User: What surface does this 88-residue minibinder cover on its target, an Asp23/Gls24 family envelope stress response protein from Bacillales?

Target: MHNDHLDFETIQAASDIISAIVESSLEERKSVIPLKHERFTFFKRKEEPISITFRNTEVYLKIKLNIVKGKNILEETLRIQKEIKDEIVHLTGLKVKRVDLSVQKIISAGNALSEN

Starting binder: PSLAEMERMDRILKLFAKALRHVIKAEKEAKDPKHIAVLSQMMAQLFAAYGNADEEGIKEIYRDFIEFLKKNGYEVDEDLLKLLKSIN

The two are predicted to dock like this:
Amino acid sequence: MHNDHLDFETIQAASDIISAIVESSLEERKSVIPLKHERFTFFKRKEEPISITFRNTEVYLKIKLNIVKGKNILEETLRIQKEIKDEIVHLTGLKVKRVDLSVQKIISAGNALSEN
Amino acid sequence: PSLAEMERMDRILKLFAKALRHVIKAEKEAKDPKHIAVLSQMMAQLFAAYGNADEEGIKEIYRDFIEFLKKNGYEVDEDLLKLLKSIN
């Protein structure tokens, strides 16, 4: 059968779901302030906070985020990477080759409370 | 598609992703094969509801998931309850 490689519709659906899963994971973490973007502004230019690439049925993720000061940042980022990787592998069956976290800012805990 | 339809589909996608993540995590941590089978079925039900744009169906499946956890002695943590509260 020809179903062992990804076609365009499958790639788009998987990308939407993977992006939503990553957003959900980041929102639950007290150590992370996700980058805000106005989802329905007239212009969605480029430099998405979550970038997904498929190569030979392997998934590459690049995620931009902010970190709340006061935790062991290295340990937390490794946990985030592993959890995201595990969820995506379980969901899609695809190999996740890389989850790159790009820390944009380190934010004090007081400023995190003002982000309603 | 209109802006309102795009917003509805985005809301459904986000709800689906949150619910699915919680079920996947529970399925990976379960030891009892019967519990794993029930959780795997709930994952399939979530995909079917999402495919039909059935927001209320996703909410019902998530409520069933929480009840399943409680009945079988699994811990229902703050993240699970936060989503439950948001769907009423």
């Amino acid at each position: 059968m020809h179903n062992d490689h990804l076609d365009f519709e499958t790639i788009q659906a998987a990308s939407d779901i993977i992006s939503a899963i990553v957003e959900s994971s980041l929102e639950e973490r007290k150590s992370v302030i996700p980058l805000k973007h106005e989802r329905f502004t007239f212009f969605k230019r480029k430099e998405e906070p979550i970038s997904i690439t498929f190569r030979n049925t392997e998934v590459y993720l690049k995620i931009k985020l902010n970190i709340v000061k006061g935790k062991n940042i290295l340990e937390e980022t490794l946990r985030i990477q592993k959890e995201i990787k595990d969820e995506i592998v379980h969901l899609t069956g695809l190999k996740v080759k890389r989850v790159d976290l790009s820390v944009q800012k380190i934010i004090s805990a007081g400023n995190a409370l003002s982000e309603n | 598609p209109s802006l309102a339809e795009m917003e509805r589909m985005d809301r459904i996608l986000k709800l689906f992703a949150k619910a699915l993540r919680h079920v996947i995590k529970a399925e990976k941590e379960a030891k009892d094969p019967k519990h794993i089978a029930v959780l795997s079925q709930m994952m399939a039900q979530l995909f079917a509801a999402y495919g039909n744009a059935d927001e209320e169906g996703i909410k019902e499946i998530y409520r069933d998931f929480i009840e399943f956890l409680k009945k079988n002695g699994y811990e229902v943590d703050e993240d699970l309850l936060k989503l439950l509260k948001s769907i009423n």

Reply: It covers two helical stretches of the target, Asp16 to Glu28 and Glu87 to Leu91, plus Phe40 in a loop. The nonpolar Ile17, Ala20, Ile21 and Leu91 share this surface with serines and acidic residues. The binder meets it mainly through helix 1, with help from helix 2. All structures here are predicted, and each mutation's effect is computed from them, not measured.

User: What do the binder mutations p.Asp10Glu and p.Asp79Glu do together?

Reply: The modelled interface deteriorates, so the start remains the running best. Position 10, in helix 1, has no stable target contact with either side chain. In helix 4, Asp79 already lies near the target's Glu28, and the longer Glu79 presses against it. Repulsion may outweigh a new salt bridge from binder Lys14 to target Glu23, though neither mutation is tested alone.

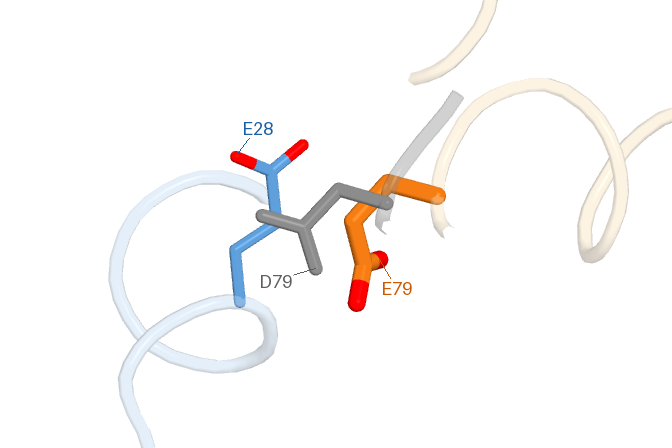
Binder p.Asp79Glu beside target Glu28, with the old side chain gray, the new one orange and the target blue. Dashes in these pictures mark polar contacts in a single prediction; the description keeps to bonds found in a majority of the models.

User: What about p.Lys18Ser?

Reply: This candidate is expected to be a much weaker binder. Lys18, in helix 1, grazes target Ser24 and Glu27, while serine makes no lasting contact. Binder Arg21 also loses its packing against target Glu87. A long, positive side chain may suit this acidic edge more than its light contacts suggest.

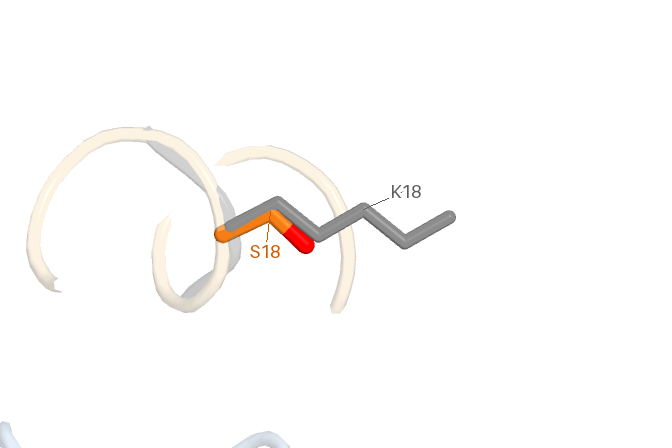
Binder p.Lys18Ser, with the old binder laid onto the new pose and no target residue near enough to draw.

User: And p.Asp10Gln with p.Asp79Lys?

Reply: The pair is predicted to destabilize the complex greatly. Lysine might seem a good partner for target Glu28, but the binder can no longer be placed reliably, so no new contacts explain the loss or show which mutation causes it.

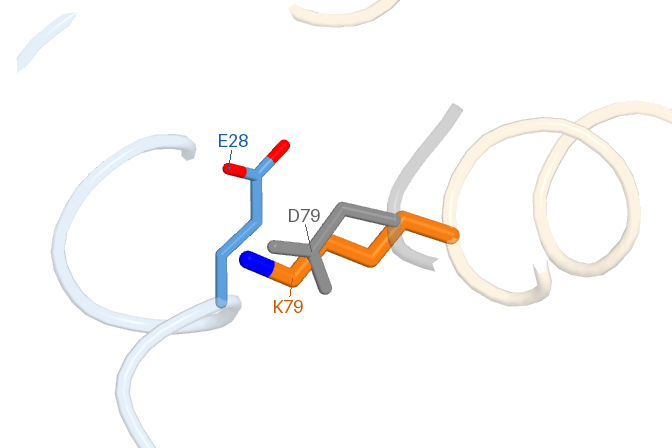
Binder p.Asp79Lys with target Glu28.

User: How does p.Phe47Trp fare with p.Asp79Asn?

Reply: The modelled interface improves, and both mutations enter the running best. In helix 2, Phe47 rests against target Leu91, whereas the larger Trp47 meets target Ile17. Asn79 touches target Glu28 without a negative charge, which plausibly relieves repulsion. Binder Ile24 also gains contact with target Leu91, although binder Phe16 and Arg21 lose packing against target Ile17 and Glu87, respectively, and binder Glu27 loses its hydrogen bond to target His90. Either mutation could be responsible for the gain.

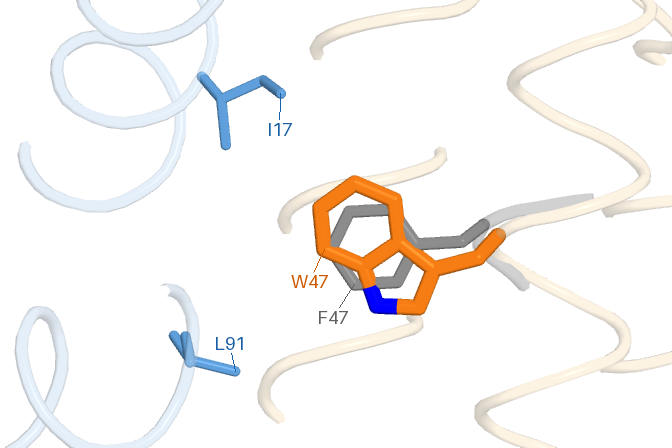
Binder p.Phe47Trp with target Ile17 and Leu91.

User: What happens on adding p.Glu7Trp and p.Arg21Asn?

Reply: A far weaker binder is expected, with no trustworthy placement. Both positions are in helix 1. Glu7 has no regular partner, but Arg21 lies against target Ile21, Ser24 and Ser25, hydrogen bonds to Ser24, and forms salt bridges with Glu28 and Glu87. Short, neutral asparagine probably cannot replace that network, though the tryptophan may contribute to the loss.

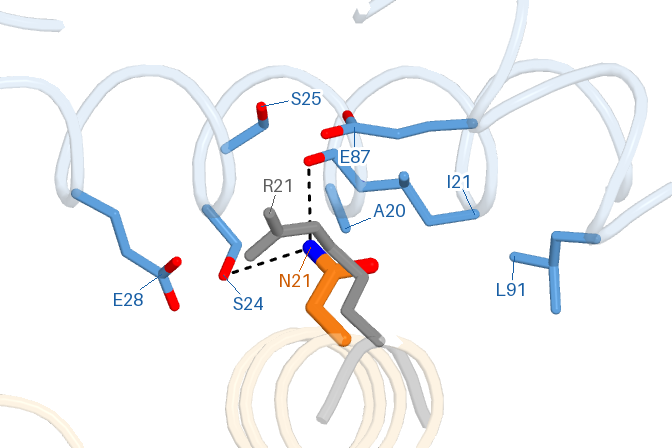
Binder p.Arg21Asn among target Ile21, Ser24, Ser25, Glu28 and Glu87.

User: What of p.Leu13Ser with p.Lys18Met?

Reply: The modelled interface deteriorates sharply, and the binder's position becomes uncertain. In the running best, Leu13 of helix 1 covers target Asp16, Ile17 and Ala20, while Lys18 forms a salt bridge with target Glu27. Serine gives up nonpolar bulk and methionine gives up charge, so both may matter.

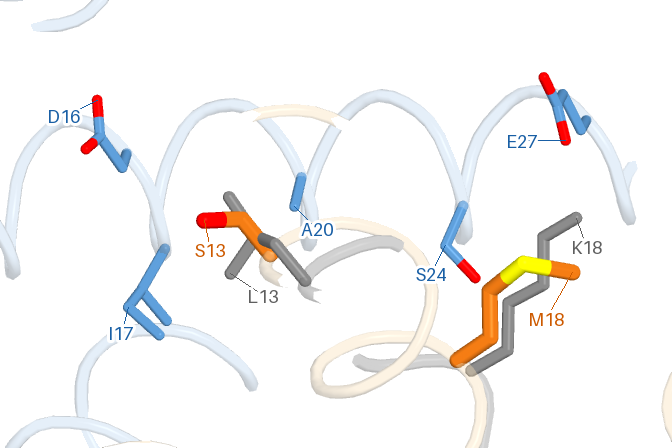
Binder p.Leu13Ser and p.Lys18Met with target Asp16, Ile17, Ala20, Ser24 and Glu27.

User: And p.His35Asp with p.Asn79His?

Reply: Predicted stability is about the same, and neither mutation is kept. Position 35, in helix 2, does not engage the target either way. His79 touches target Glu28 as asparagine does, suggesting that another largely neutral, polar residue fits there.

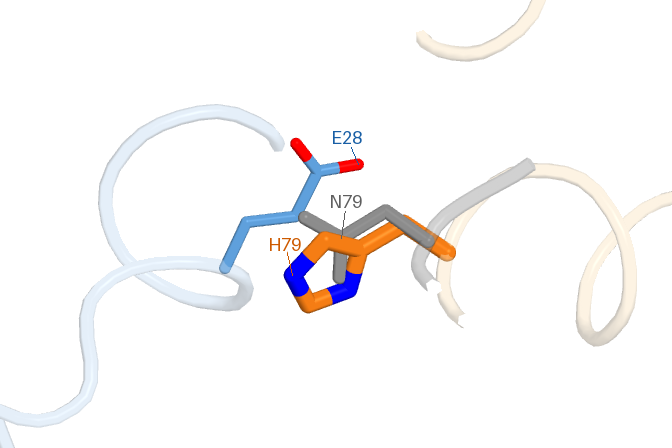
Binder p.Asn79His next to target Glu28.

User: What does p.Glu78Gln do?

Reply: It leaves the modelled interface essentially unchanged, so the running best stands. Either side chain at this helix 4 position only brushes target Lys30, which may be why the charge makes little difference.

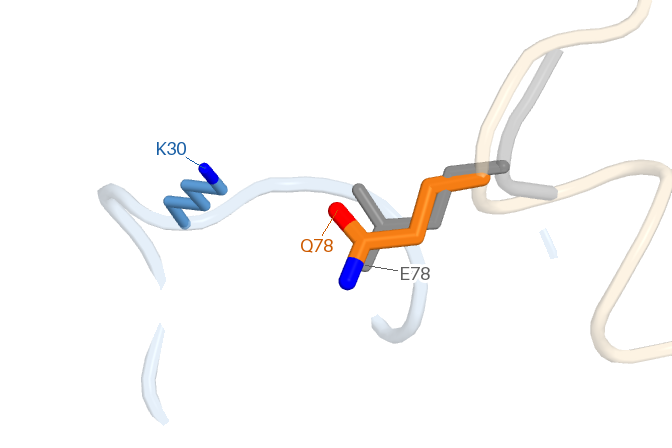
Binder p.Glu78Gln near target Lys30.

User: How about p.Glu7Pro?

Reply: It is predicted to destabilize the complex severely. Neither residue holds a target contact, but binder His22 loses its hydrogen bond to target Glu28. Proline lacks the backbone amide hydrogen that a helix uses, so it may distort helix 1.

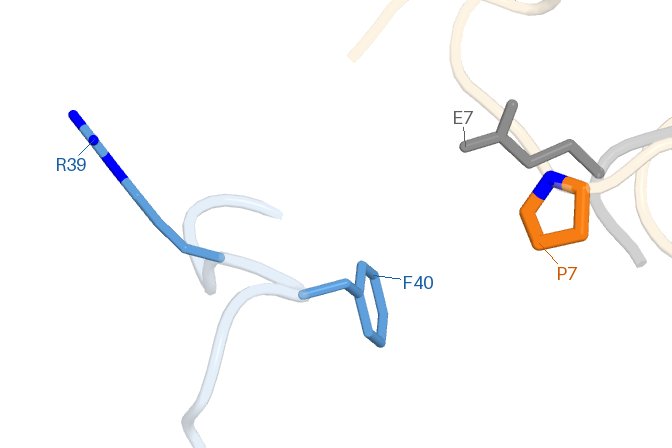
Binder p.Glu7Pro with target Arg39 and Phe40.

User: What follows from p.Glu7Gln and p.Leu13Lys?

Reply: Expected binding is much weaker. Position 7 still has no partner. Lys13 keeps leucine's contacts with target Asp16 and Ala20 but loses Ile17. Binder Phe16 and Arg21 regain their packing against target Ile17 and Glu87 without making up the difference. A charge on this partly nonpolar patch is a plausible cause, though the two mutations are not separated.

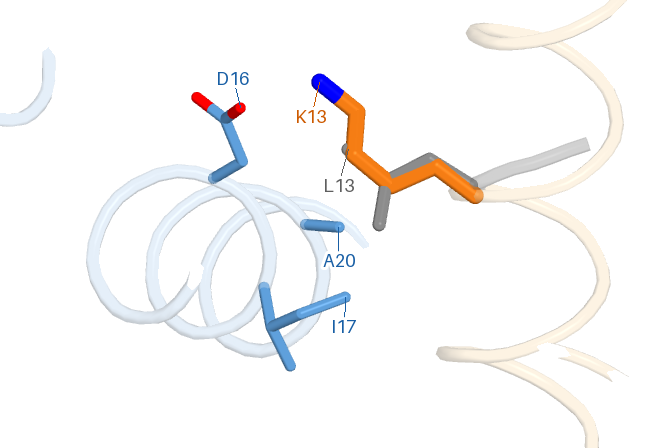
Binder p.Leu13Lys with target Asp16, Ile17 and Ala20.

User: And p.Asp10Trp alone?

Reply: The modelled interface deteriorates greatly. Neither aspartate nor tryptophan has a persistent target contact in this comparison, so the contacts leave the result unexplained.

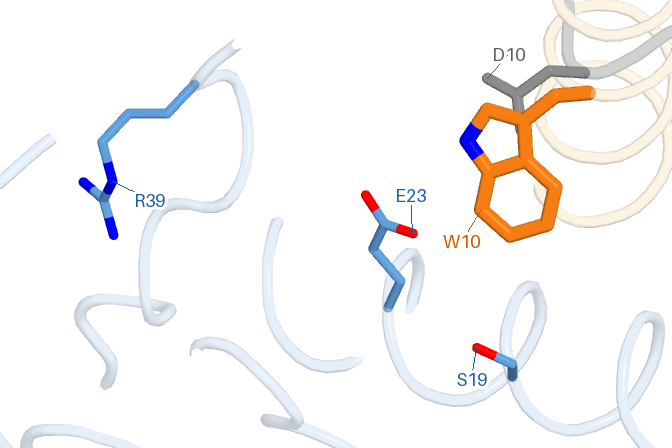
Binder p.Asp10Trp with target Ser19, Glu23 and Arg39.

User: How does the candidate with p.Leu3Tyr and p.Ala17Arg compare?

Reply: It is expected to be a far weaker binder, and its pose is unreliable. Leu3, early in helix 1, has no stable target contact in the running best. Further along, the small Ala17 nestles against target Ala20 and Ile21. Arginine probably crowds that spot, although an effect of the tyrosine cannot be excluded.

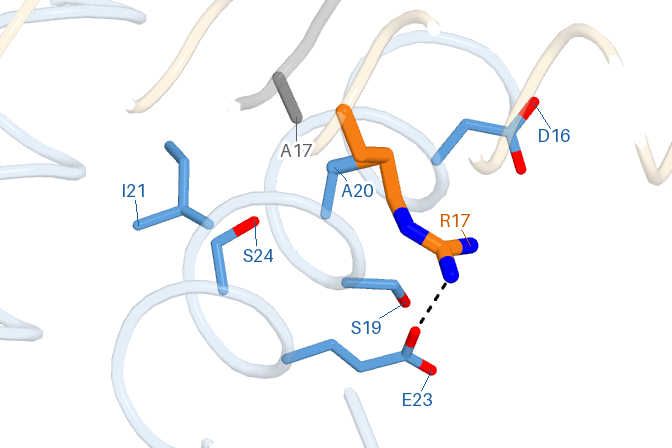
Binder p.Ala17Arg among target Asp16, Ser19, Ala20, Ile21, Glu23 and Ser24.

User: What about p.Arg21Trp?

Reply: This mutation is predicted to destabilize the complex strongly, leaving no dependable pose. Tryptophan offers bulk but cannot reproduce arginine's salt bridges to target Glu28 and Glu87. Together with the asparagine candidate, this suggests that the site needs both reach and positive charge.

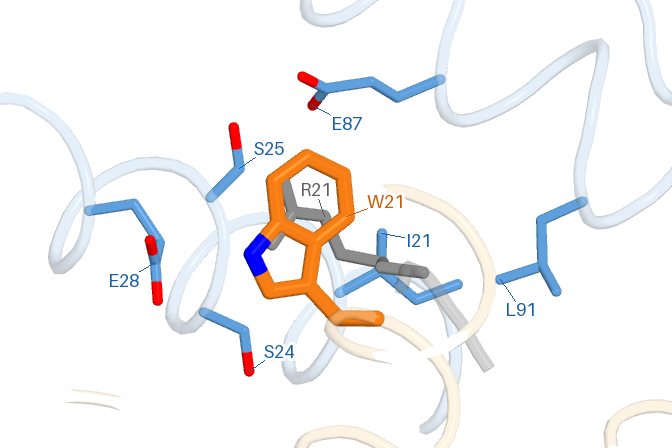
Binder p.Arg21Trp among target Ile21, Ser24, Ser25, Glu28, Glu87 and Leu91.

User: What does p.Asn79Lys do by itself?

Reply: A weaker binder is expected, so Asn79 stays. Lysine touches target Glu28, as asparagine does, but forms no salt bridge. The contacts do not explain the decline, but they show that neighboring opposite charges need not pair.

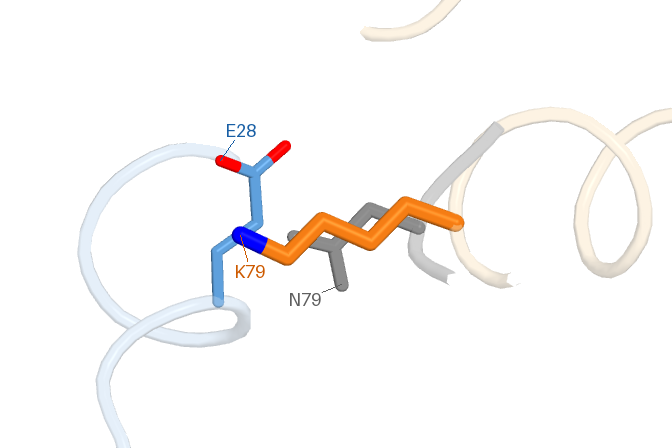
Binder p.Asn79Lys beside target Glu28.

User: And p.Ile24Gly?

Reply: It is predicted to stabilize the complex, and this candidate becomes the running best. Ile24, in helix 1, leans on target His90 and Leu91, whereas Gly24 makes a backbone hydrogen bond to His90. Binder Phe16 regains target Ile17, and binder Arg21 adds packing against target Glu87 and Leu91, while binder Lys28 loses His90. Glycine usually costs a helix stability, but removing the side chain here may let the helix settle closer.

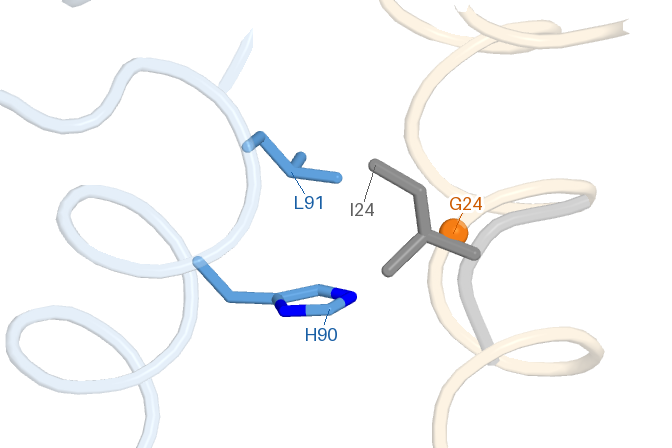
Binder p.Ile24Gly with target His90 and Leu91.

User: What happens with the reversion p.Trp47Phe?

Reply: The modelled interface holds about level, and Trp47 is retained. Tryptophan now rests against target Ile17 and Thr92. Phenylalanine only skims target Ile17 and Leu91, while binder Lys28 recovers target His90. This hints that Asn79 mattered more in the earlier pair, though the intervening Gly24 makes that uncertain.

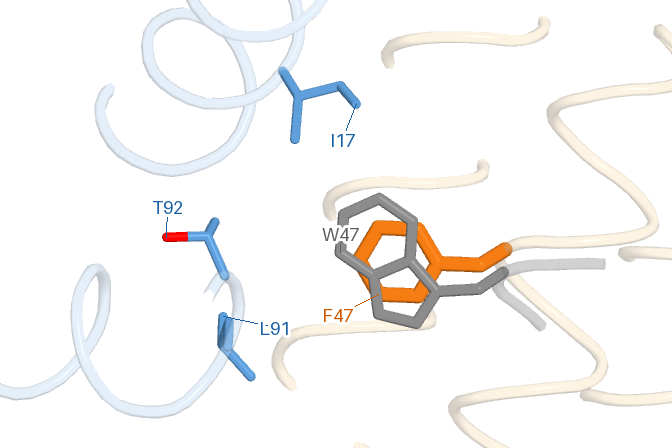
Binder p.Trp47Phe with target Ile17, Leu91 and Thr92.

User: Which design is best overall?

Reply: The one carrying p.Ile24Gly, p.Phe47Trp and p.Asp79Asn. Its interface is predicted with confidence, and it is expected to be a much stronger binder than the start.

Its sequence: PSLAEMERMDRILKLFAKALRHVGKAEKEAKDPKHIAVLSQMMAQLWAAYGNADEEGIKEIYRDFIEFLKKNGYEVDENLLKLLKSIN

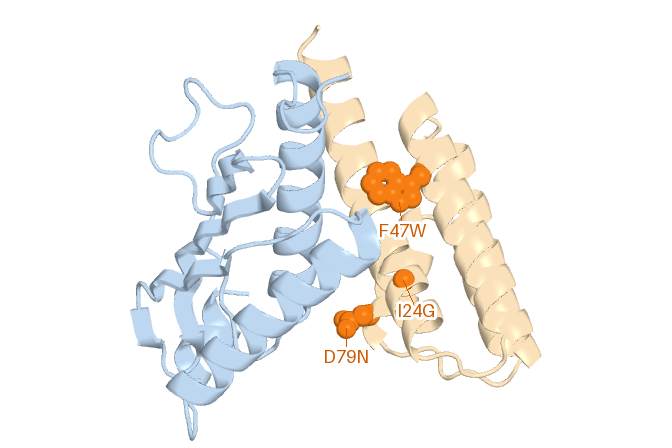
The whole final complex, with the target pale blue, the binder pale orange and side chains that differ from the start as orange spheres.

User: What does this target want from a binder?

Reply: The predictions favor a helix that covers the target's nonpolar patch and offers positive charges to its acidic border. On the binder, that means hydrophobic Leu13, Phe16 and Leu20 around a small Ala17, with Arg21 bridging target Glu28 and Glu87 and Lys18 reaching target Glu27. Glycine is preferred to isoleucine at binder position 24, facing target His90. Binder Tyr50 and either tested aromatic residue at 47 lie by target Ile17, and a neutral, polar residue at binder position 79 appears to suit target Glu28.

They also favor keeping binder Asp10, which in the final model forms a salt bridge with target Arg39 and touches Phe40. They disfavor proline within helix 1 and the loss of Lys18 or Arg21. Less certainly, because the evidence comes mostly from paired mutations, they disfavor a polar residue at 13, bulk at 17 and either charge at 79.